# Substitution by substitution: a minibinder for a biotin carrier protein

The target was the biotin carboxyl carrier protein subunit of bacterial acetyl-CoA carboxylase, or possibly one domain of it.

Target sequence: MAEVACPMAGVVAEVKVQPGDTIEPGQELLILESMKMMIPFQSETNGVVKEVKVNVGDFVNEGDVVIVLE

Starting minibinder: SSELERVVRTLRELLEKGKYKDFQKEVMRNVDPEIAERGFEEEPELFDKLMRGGKKMSDEEARELLRKVLSFLEEVDREEQ

Predicted complex (target, then binder):
Amino acid sequence: MAEVACPMAGVVAEVKVQPGDTIEPGQELLILESMKMMIPFQSETNGVVKEVKVNVGDFVNEGDVVIVLE
Amino acid sequence: SSELERVVRTLRELLEKGKYKDFQKEVMRNVDPEIAERGFEEEPELFDKLMRGGKKMSDEEARELLRKVLSFLEEVDREEQ
Repeated sequence: MAEVACPMAGVVAEVKVQPGDTIEPGQELLILESMKMMIPFQSETNGVVKEVKVNVGDFVNEGDVVIVLE
Repeated sequence: SSELERVVRTLRELLEKGKYKDFQKEVMRNVDPEIAERGFEEEPELFDKLMRGGKKMSDEEARELLRKVLSFLEEVDREEQ
């Protein structure tokens, strides 16, 4: 199983995947609000989502595991 | 601006109470992009740490980082007054 770490600090504005989804590089996983800007977080890898560890409104830092892949 | 003045007051209170996640959330949601851009230009190391580094720091290191962020925003607020 692989862990997907958040690349920057922000507030989760949208979660775009759910457990069971297949993801591929470039696919938007989350939208982060950082300094009033909406920044898409895109996957760098292939995988199947096992768990989404965050909800809308959560604050995250760089390195926080936000998604677990099978 | 009056919004920045409110944000600075809120941030000061949050730092005093040790509510560092709430401080960071307030910054991410309420500090205007042009102010953030200025922060990256004038204090690149500080703002890089703000965006990246909270998890690897002790509480005291986090407090010092956020105090410096607050001081920067206070200076911007004074300039806008």

Nothing here was measured in an experiment: all structures and binding effects are computational predictions.

## Mutant 1: L50A

The first substitution shortened L50, in the binder's fourth helix, to alanine. The parent sequence, meaning the best design so far, was the starting minibinder. It had no reliable predicted position on the target, so L50 had no assignable contacts.

The mutant underperformed in silico and was dropped. It could not be placed reliably either. Alanine removes most of leucine's nonpolar surface, which may have cost packing within the binder or against the target.

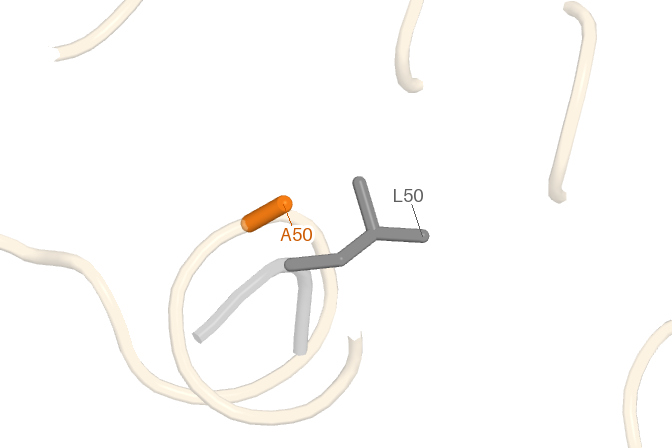
L50A, with the old binder laid onto the new pose, the old side chain gray and the new one orange; target residues, blue in other close-ups, are too distant to be drawn. Each close-up shows one of several predicted models, with close polar atoms joined by dashes; the discussion ignores those that don't recur across predictions.

## Mutant 2: Q24H+N30L+A36E

This mutant changed the binder's Q24 and N30 in helix 2 and A36 in helix 3, none of which had an identifiable target partner.

Together the substitutions underperformed the parent sequence in silico. No dependable binding mode emerged, and the effects of the histidine ring, the nonpolar leucine and the charged glutamate could not be separated.

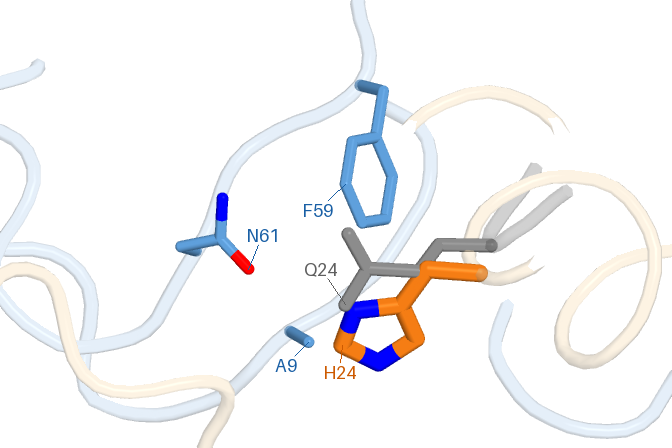
Q24H, shown with target residues A9, F59 and N61.

## Mutant 3: K25R+V31T+L50V

Arginine replaced the binder's K25 in helix 2, threonine replaced V31 in the following loop, and valine replaced L50. What the original residues touched was unknown.

The combination underperformed in silico, and its placement remained uncertain. Arginine kept the positive charge, threonine added a hydroxyl and valine removed bulk, but no single change could be blamed.

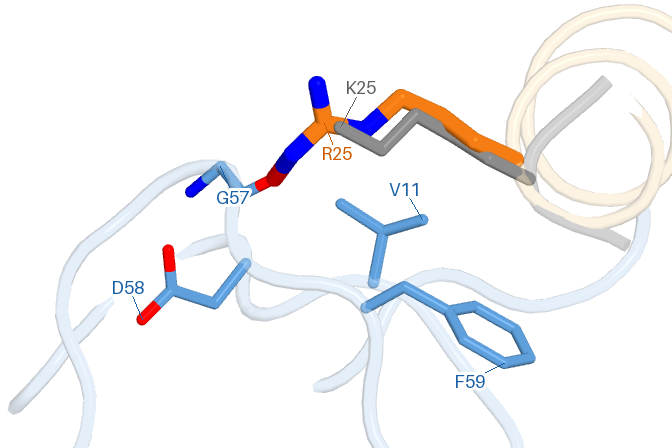
K25R, shown with target residues V11, G57, D58 and F59.

## Mutant 4: Q24I

The binder's polar Q24, with no established target contact, became a branched, nonpolar isoleucine.

In silico, this mutant roughly matched the parent sequence, which was retained. Extra hydrophobic surface here was apparently not enough to settle the binder on the target.

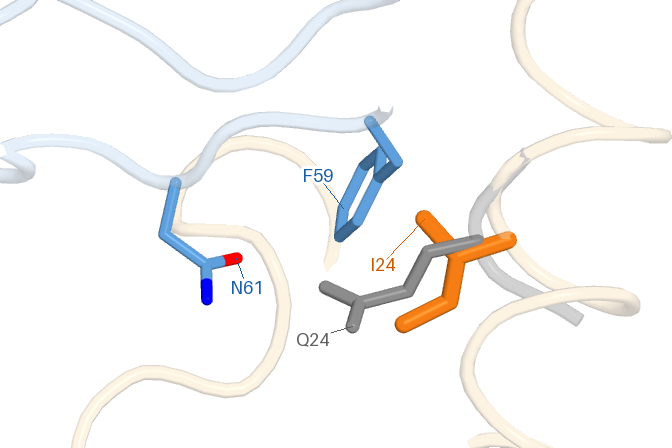
Q24I, with target residues F59 and N61.

## Mutant 5: G54A

Alanine added a methyl group at G54, a binder loop residue whose contacts were unresolved.

Predicted performance was essentially unchanged, and glycine stayed. The complex was still poorly defined. Glycine permits backbone angles that alanine disfavors, but there was no sign that this freedom mattered in the starting sequence.

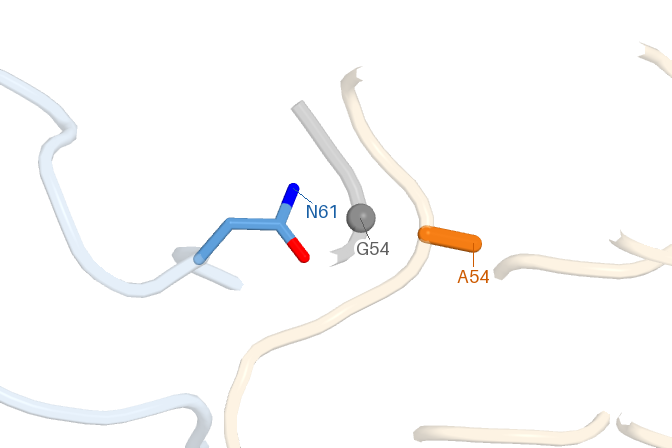
G54A, with target residue N61.

## Mutant 6: L50V

Valine replaced the binder's L50 again, this time alone. The leucine's partners on the target remained unknown.

L50V underperformed in silico and gave no trustworthy complex. Both alanine and valine had now fallen short here, suggesting that leucine's longer nonpolar side chain was useful.

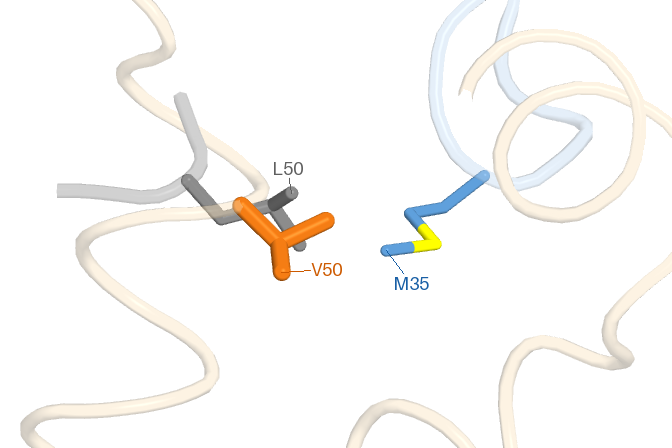
L50V, with target residue M35.

## Mutant 7: F47L

In binder helix 4, the aromatic F47 became leucine. No target contacts could be assigned to the original ring.

The result underperformed the parent sequence in silico, with no reliable interface to inspect. Since both residues are hydrophobic, the loss may have reflected the ring's size or flat shape.

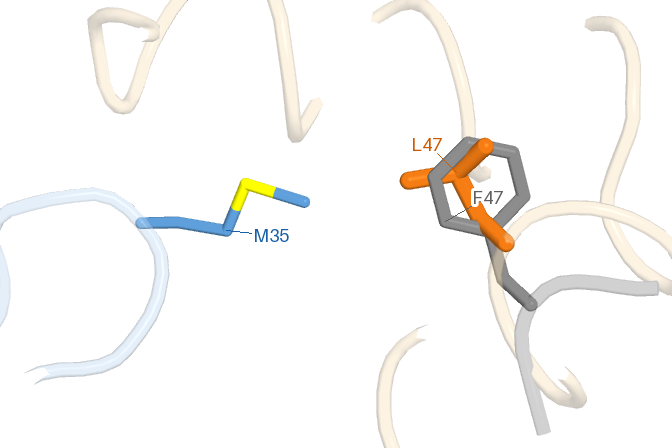
F47L, with target residue M35.

## Mutant 8: R52G

Glycine removed the entire positively charged side chain of R52, another residue of binder helix 4 without a defined partner.

The mutant ran about level with the parent sequence in silico and was not adopted. Glycine often destabilizes helices, but with the binding mode still unresolved, contacts could not explain why it was tolerated.

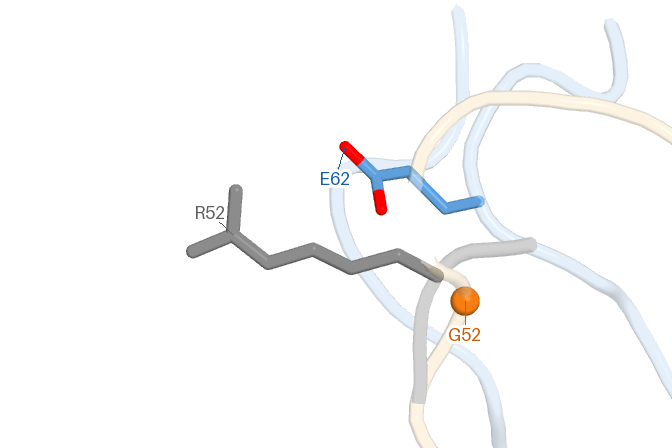
R52G, with target residue E62.

## Mutant 9: R29Y

R29 in binder helix 2, whose contacts were likewise undetermined, was exchanged for tyrosine.

Tyrosine underperformed arginine in silico. The binder again lacked a dependable position, so the lost charge and the stiff aromatic ring were both possible causes.

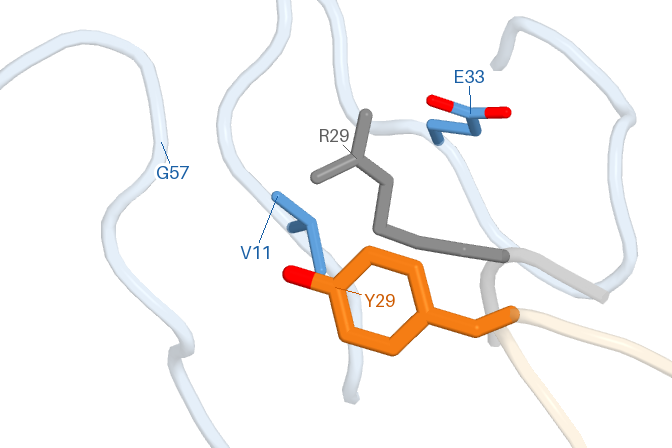
R29Y, with target residues V11, E33 and G57.

## Mutant 10: M28N

The binder's M28, also in helix 2 and without assignable contacts, became a shorter, polar asparagine.

This substitution underperformed in silico, leaving the parent sequence unchanged. No convincing complex appeared. Asparagine offers less nonpolar surface than methionine and favors helices less, and either property could have contributed.

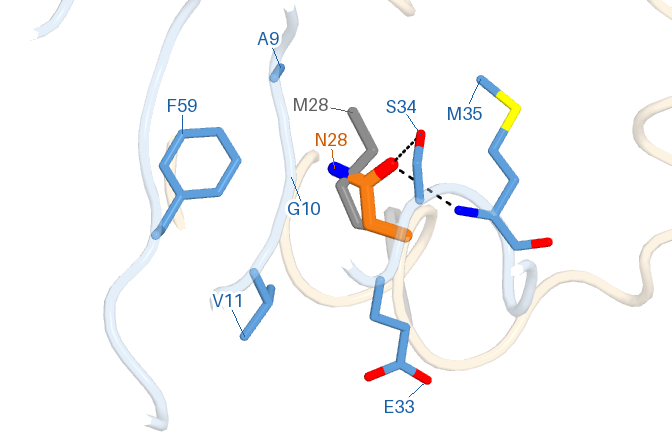
M28N, with target residues A9, G10, V11, E33, S34, M35 and F59.

## Mutant 11: M51T

Threonine, short and branched with a hydroxyl group, replaced the long M51 in binder helix 4. The methionine had no established target partner.

The two sequences performed about equally in silico, so the substitution was not kept. Threonine left the binder's placement uncertain.

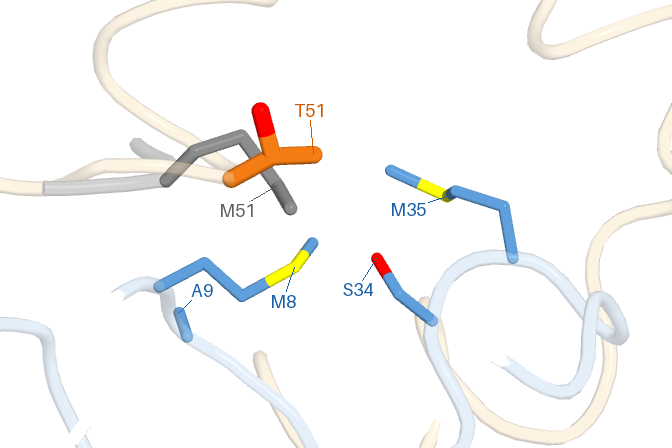
M51T, with target residues M8, A9, S34 and M35.

## Mutant 12: M51S

The same binder methionine, its contacts still undefined, became serine, which resembles threonine without the methyl branch.

M51S outperformed the parent sequence in silico by a wide margin and became the new parent. The binder now had a well-defined predicted position, in which the backbone of S51 hydrogen-bonded to the backbone of target A9.

A bond between backbones requires the chains to approach closely. Serine probably left room for that approach, whereas methionine was too bulky and threonine too broad near the main chain.

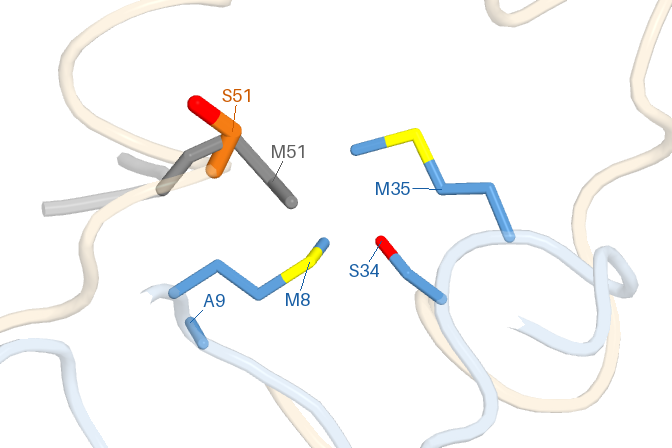
M51S, with target residues M8, A9, S34 and M35.

## Mutant 13: R29K

In the new parent sequence, the binder's R29 rested against target V11 and E33 and formed a salt bridge with the latter. It was changed to lysine.

The swap made little difference in silico, and arginine was retained. K29 preserved both the packing and the salt bridge, although binder K55 lost its contact with target G63. Either long, positively charged side chain seemed able to serve this site.

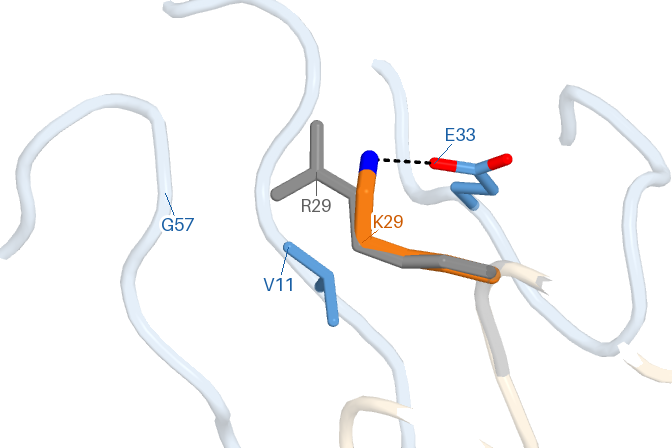
R29K, with target residues V11, E33 and G57.

## Mutant 14: K25N

Asparagine replaced the binder's K25, which lay against target V11 and F59 and hydrogen-bonded to the backbone of target G57.

The mutant heavily underperformed in silico and was discarded. N25 still touched target V11, but the F59 contact and the G57 hydrogen bond were gone. Asparagine can donate hydrogen bonds, so the likely problem was that it was too short to span this patch.

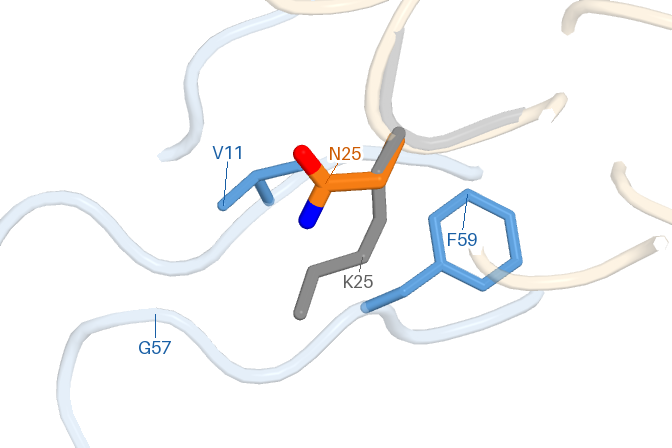
K25N, with target residues V11, G57 and F59.

## Mutant 15: Q24F

The binder's Q24, which now sat against target F59, was replaced with phenylalanine.

In silico, Q24F far outperformed the parent sequence, and it was carried forward alongside M51S. F24 kept the contact with target F59. Elsewhere, binder K21 gained packing against that same ring, and binder F40 met target M35. Binder K25 gave up its F59 contact, and binder K55 lost a hydrogen bond to the backbone of target G63.

An aromatic ring probably complemented F59 better than a polar amide did. Isoleucine had made no difference here, but it was tested without M51S, so either its shape or the different background could explain the contrast.

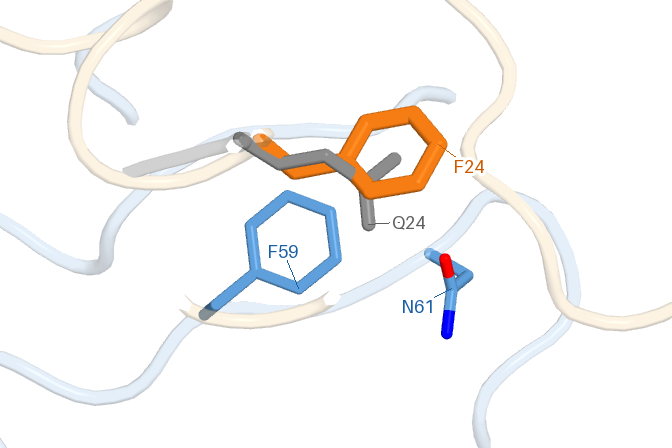
Q24F, with target residues F59 and N61.

## Mutant 16: K25H+R29K+L65F

Three binder positions changed together. K25 touched target V11 and hydrogen-bonded to the G57 backbone, while R29 contacted target V11 and E33, forming a salt bridge with E33. L65, in helix 5, had no consistent contact with the target.

The trio outperformed the parent sequence in silico, and all three substitutions were kept. H25 retained lysine's interactions and added packing against target F59. K29 did what arginine had done, and F65 made no lasting target contact. Binder V31 also gained a contact with target M35, while binder K55 lost its packing against target D64.

Histidine's ability to combine ring packing with hydrogen bonding offered a plausible explanation, especially as R29K alone had been neutral earlier. However, neither K25H nor L65F was tested alone, so the credit belonged to the combination.

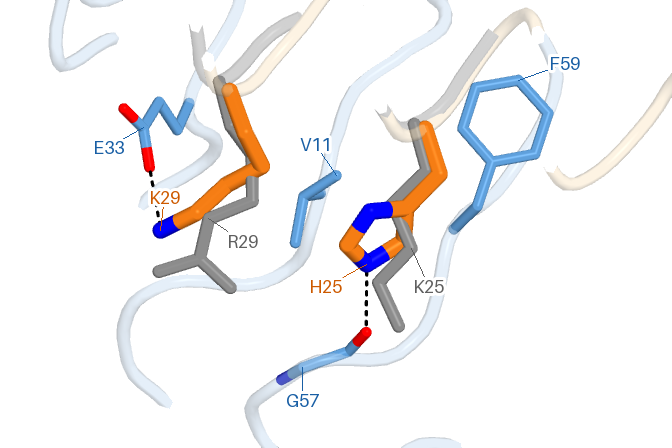
R29K and K25H, with target residues V11, E33, G57 and F59.

## Mutant 17: K29Y+D32W+R52W

Aromatic residues replaced three charged binder residues. K29 lay against target V11 and paired with E33, while D32, in a loop, formed a salt bridge with target K36. R52 engaged target E62 through packing, a salt bridge and a hydrogen bond between backbones.

This mutant underperformed dramatically in silico and was set aside. It could no longer be placed reliably on the target. Losing complementary charges while adding bulky rings probably disrupted the fit, though each substitution's share was unknown.

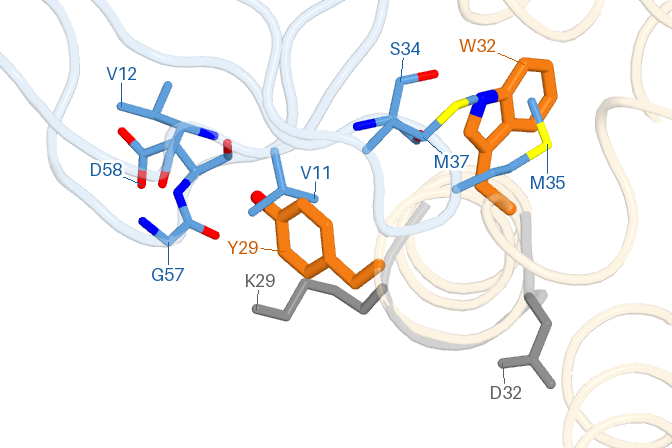
K29Y and D32W, with the mutant laid onto the parent's pose, shown with target residues V11, V12, S34, M35, M37, G57 and D58.

## Mutant 18: F47V

The binder's F47, which pressed against target M35, was shortened to valine.

Valine underperformed phenylalanine in silico by a large margin, so F47 stayed. The mutant had no dependable binding mode. Leucine had also fallen short here in the starting sequence, suggesting that smaller aliphatic side chains could not replace the ring, whether in covering target M35 or in supporting the binder's fold.

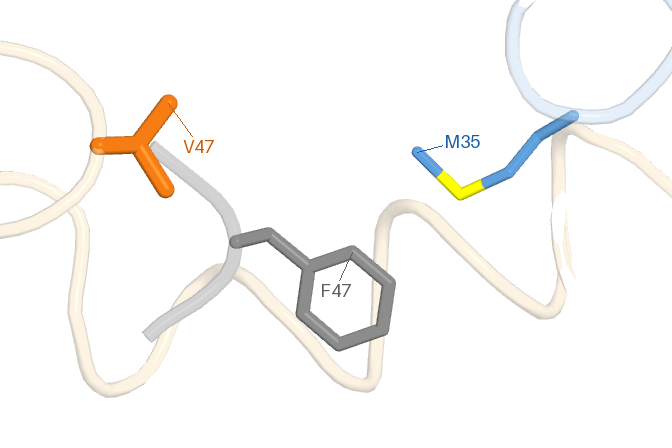
F47V, with the mutant laid onto the parent's pose, shown with target residue M35.

## The resulting design

The best design was mutant 16, carrying Q24F+K25H+R29K+M51S+L65F relative to the start. It far outperformed the starting minibinder in silico and had a confidently predicted interface.

Final sequence: SSELERVVRTLRELLEKGKYKDFFHEVMKNVDPEIAERGFEEEPELFDKLSRGGKKMSDEEAREFLRKVLSFLEEVDREEQ

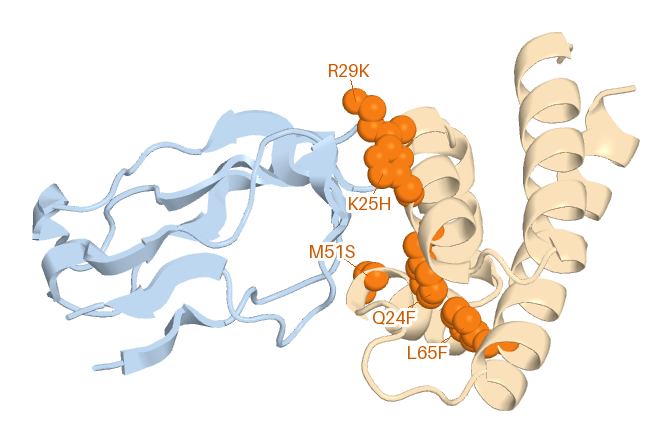
The whole final complex, with the target pale blue, the binder pale orange and the side chains that differ from the start as orange spheres.

## What this target wants from a binder

The predictions favored a small residue at binder position 51, where the backbone met target A9. Serine alone turned an uncertain complex into a well-defined one, which threonine did not.

Around target V11 and F59, they favored side chains with packing surface and reach. Phenylalanine suited binder position 24, and lysine or histidine at 25 could pack while hydrogen-bonding to the backbone of target G57. Binder M28 spread across target A9, G10, V11, S34 and F59, and its backbone bonded to those of target M35 and K36.

Target M35 was modelled in a hydrophobic pocket formed by binder V27, V31, A36, F40, F47 and L50. The predictions favored keeping the ring at 47 and leucine at 50, although position 50 was tested only in the starting sequence.

Complementary charges completed the modelled interface: binder K29 with target E33, binder D32 with target K36, binder R52 with target E62, and binder K55 with target D64. Arginine served about as well as lysine at 29. The other pairs were not tested individually in a well-defined complex.

The predictions argued against bulk or branching at binder position 51, asparagine at 25 or 28, smaller side chains at 47 or 50, tyrosine at 29, and replacing several salt-bridging residues with aromatics at once.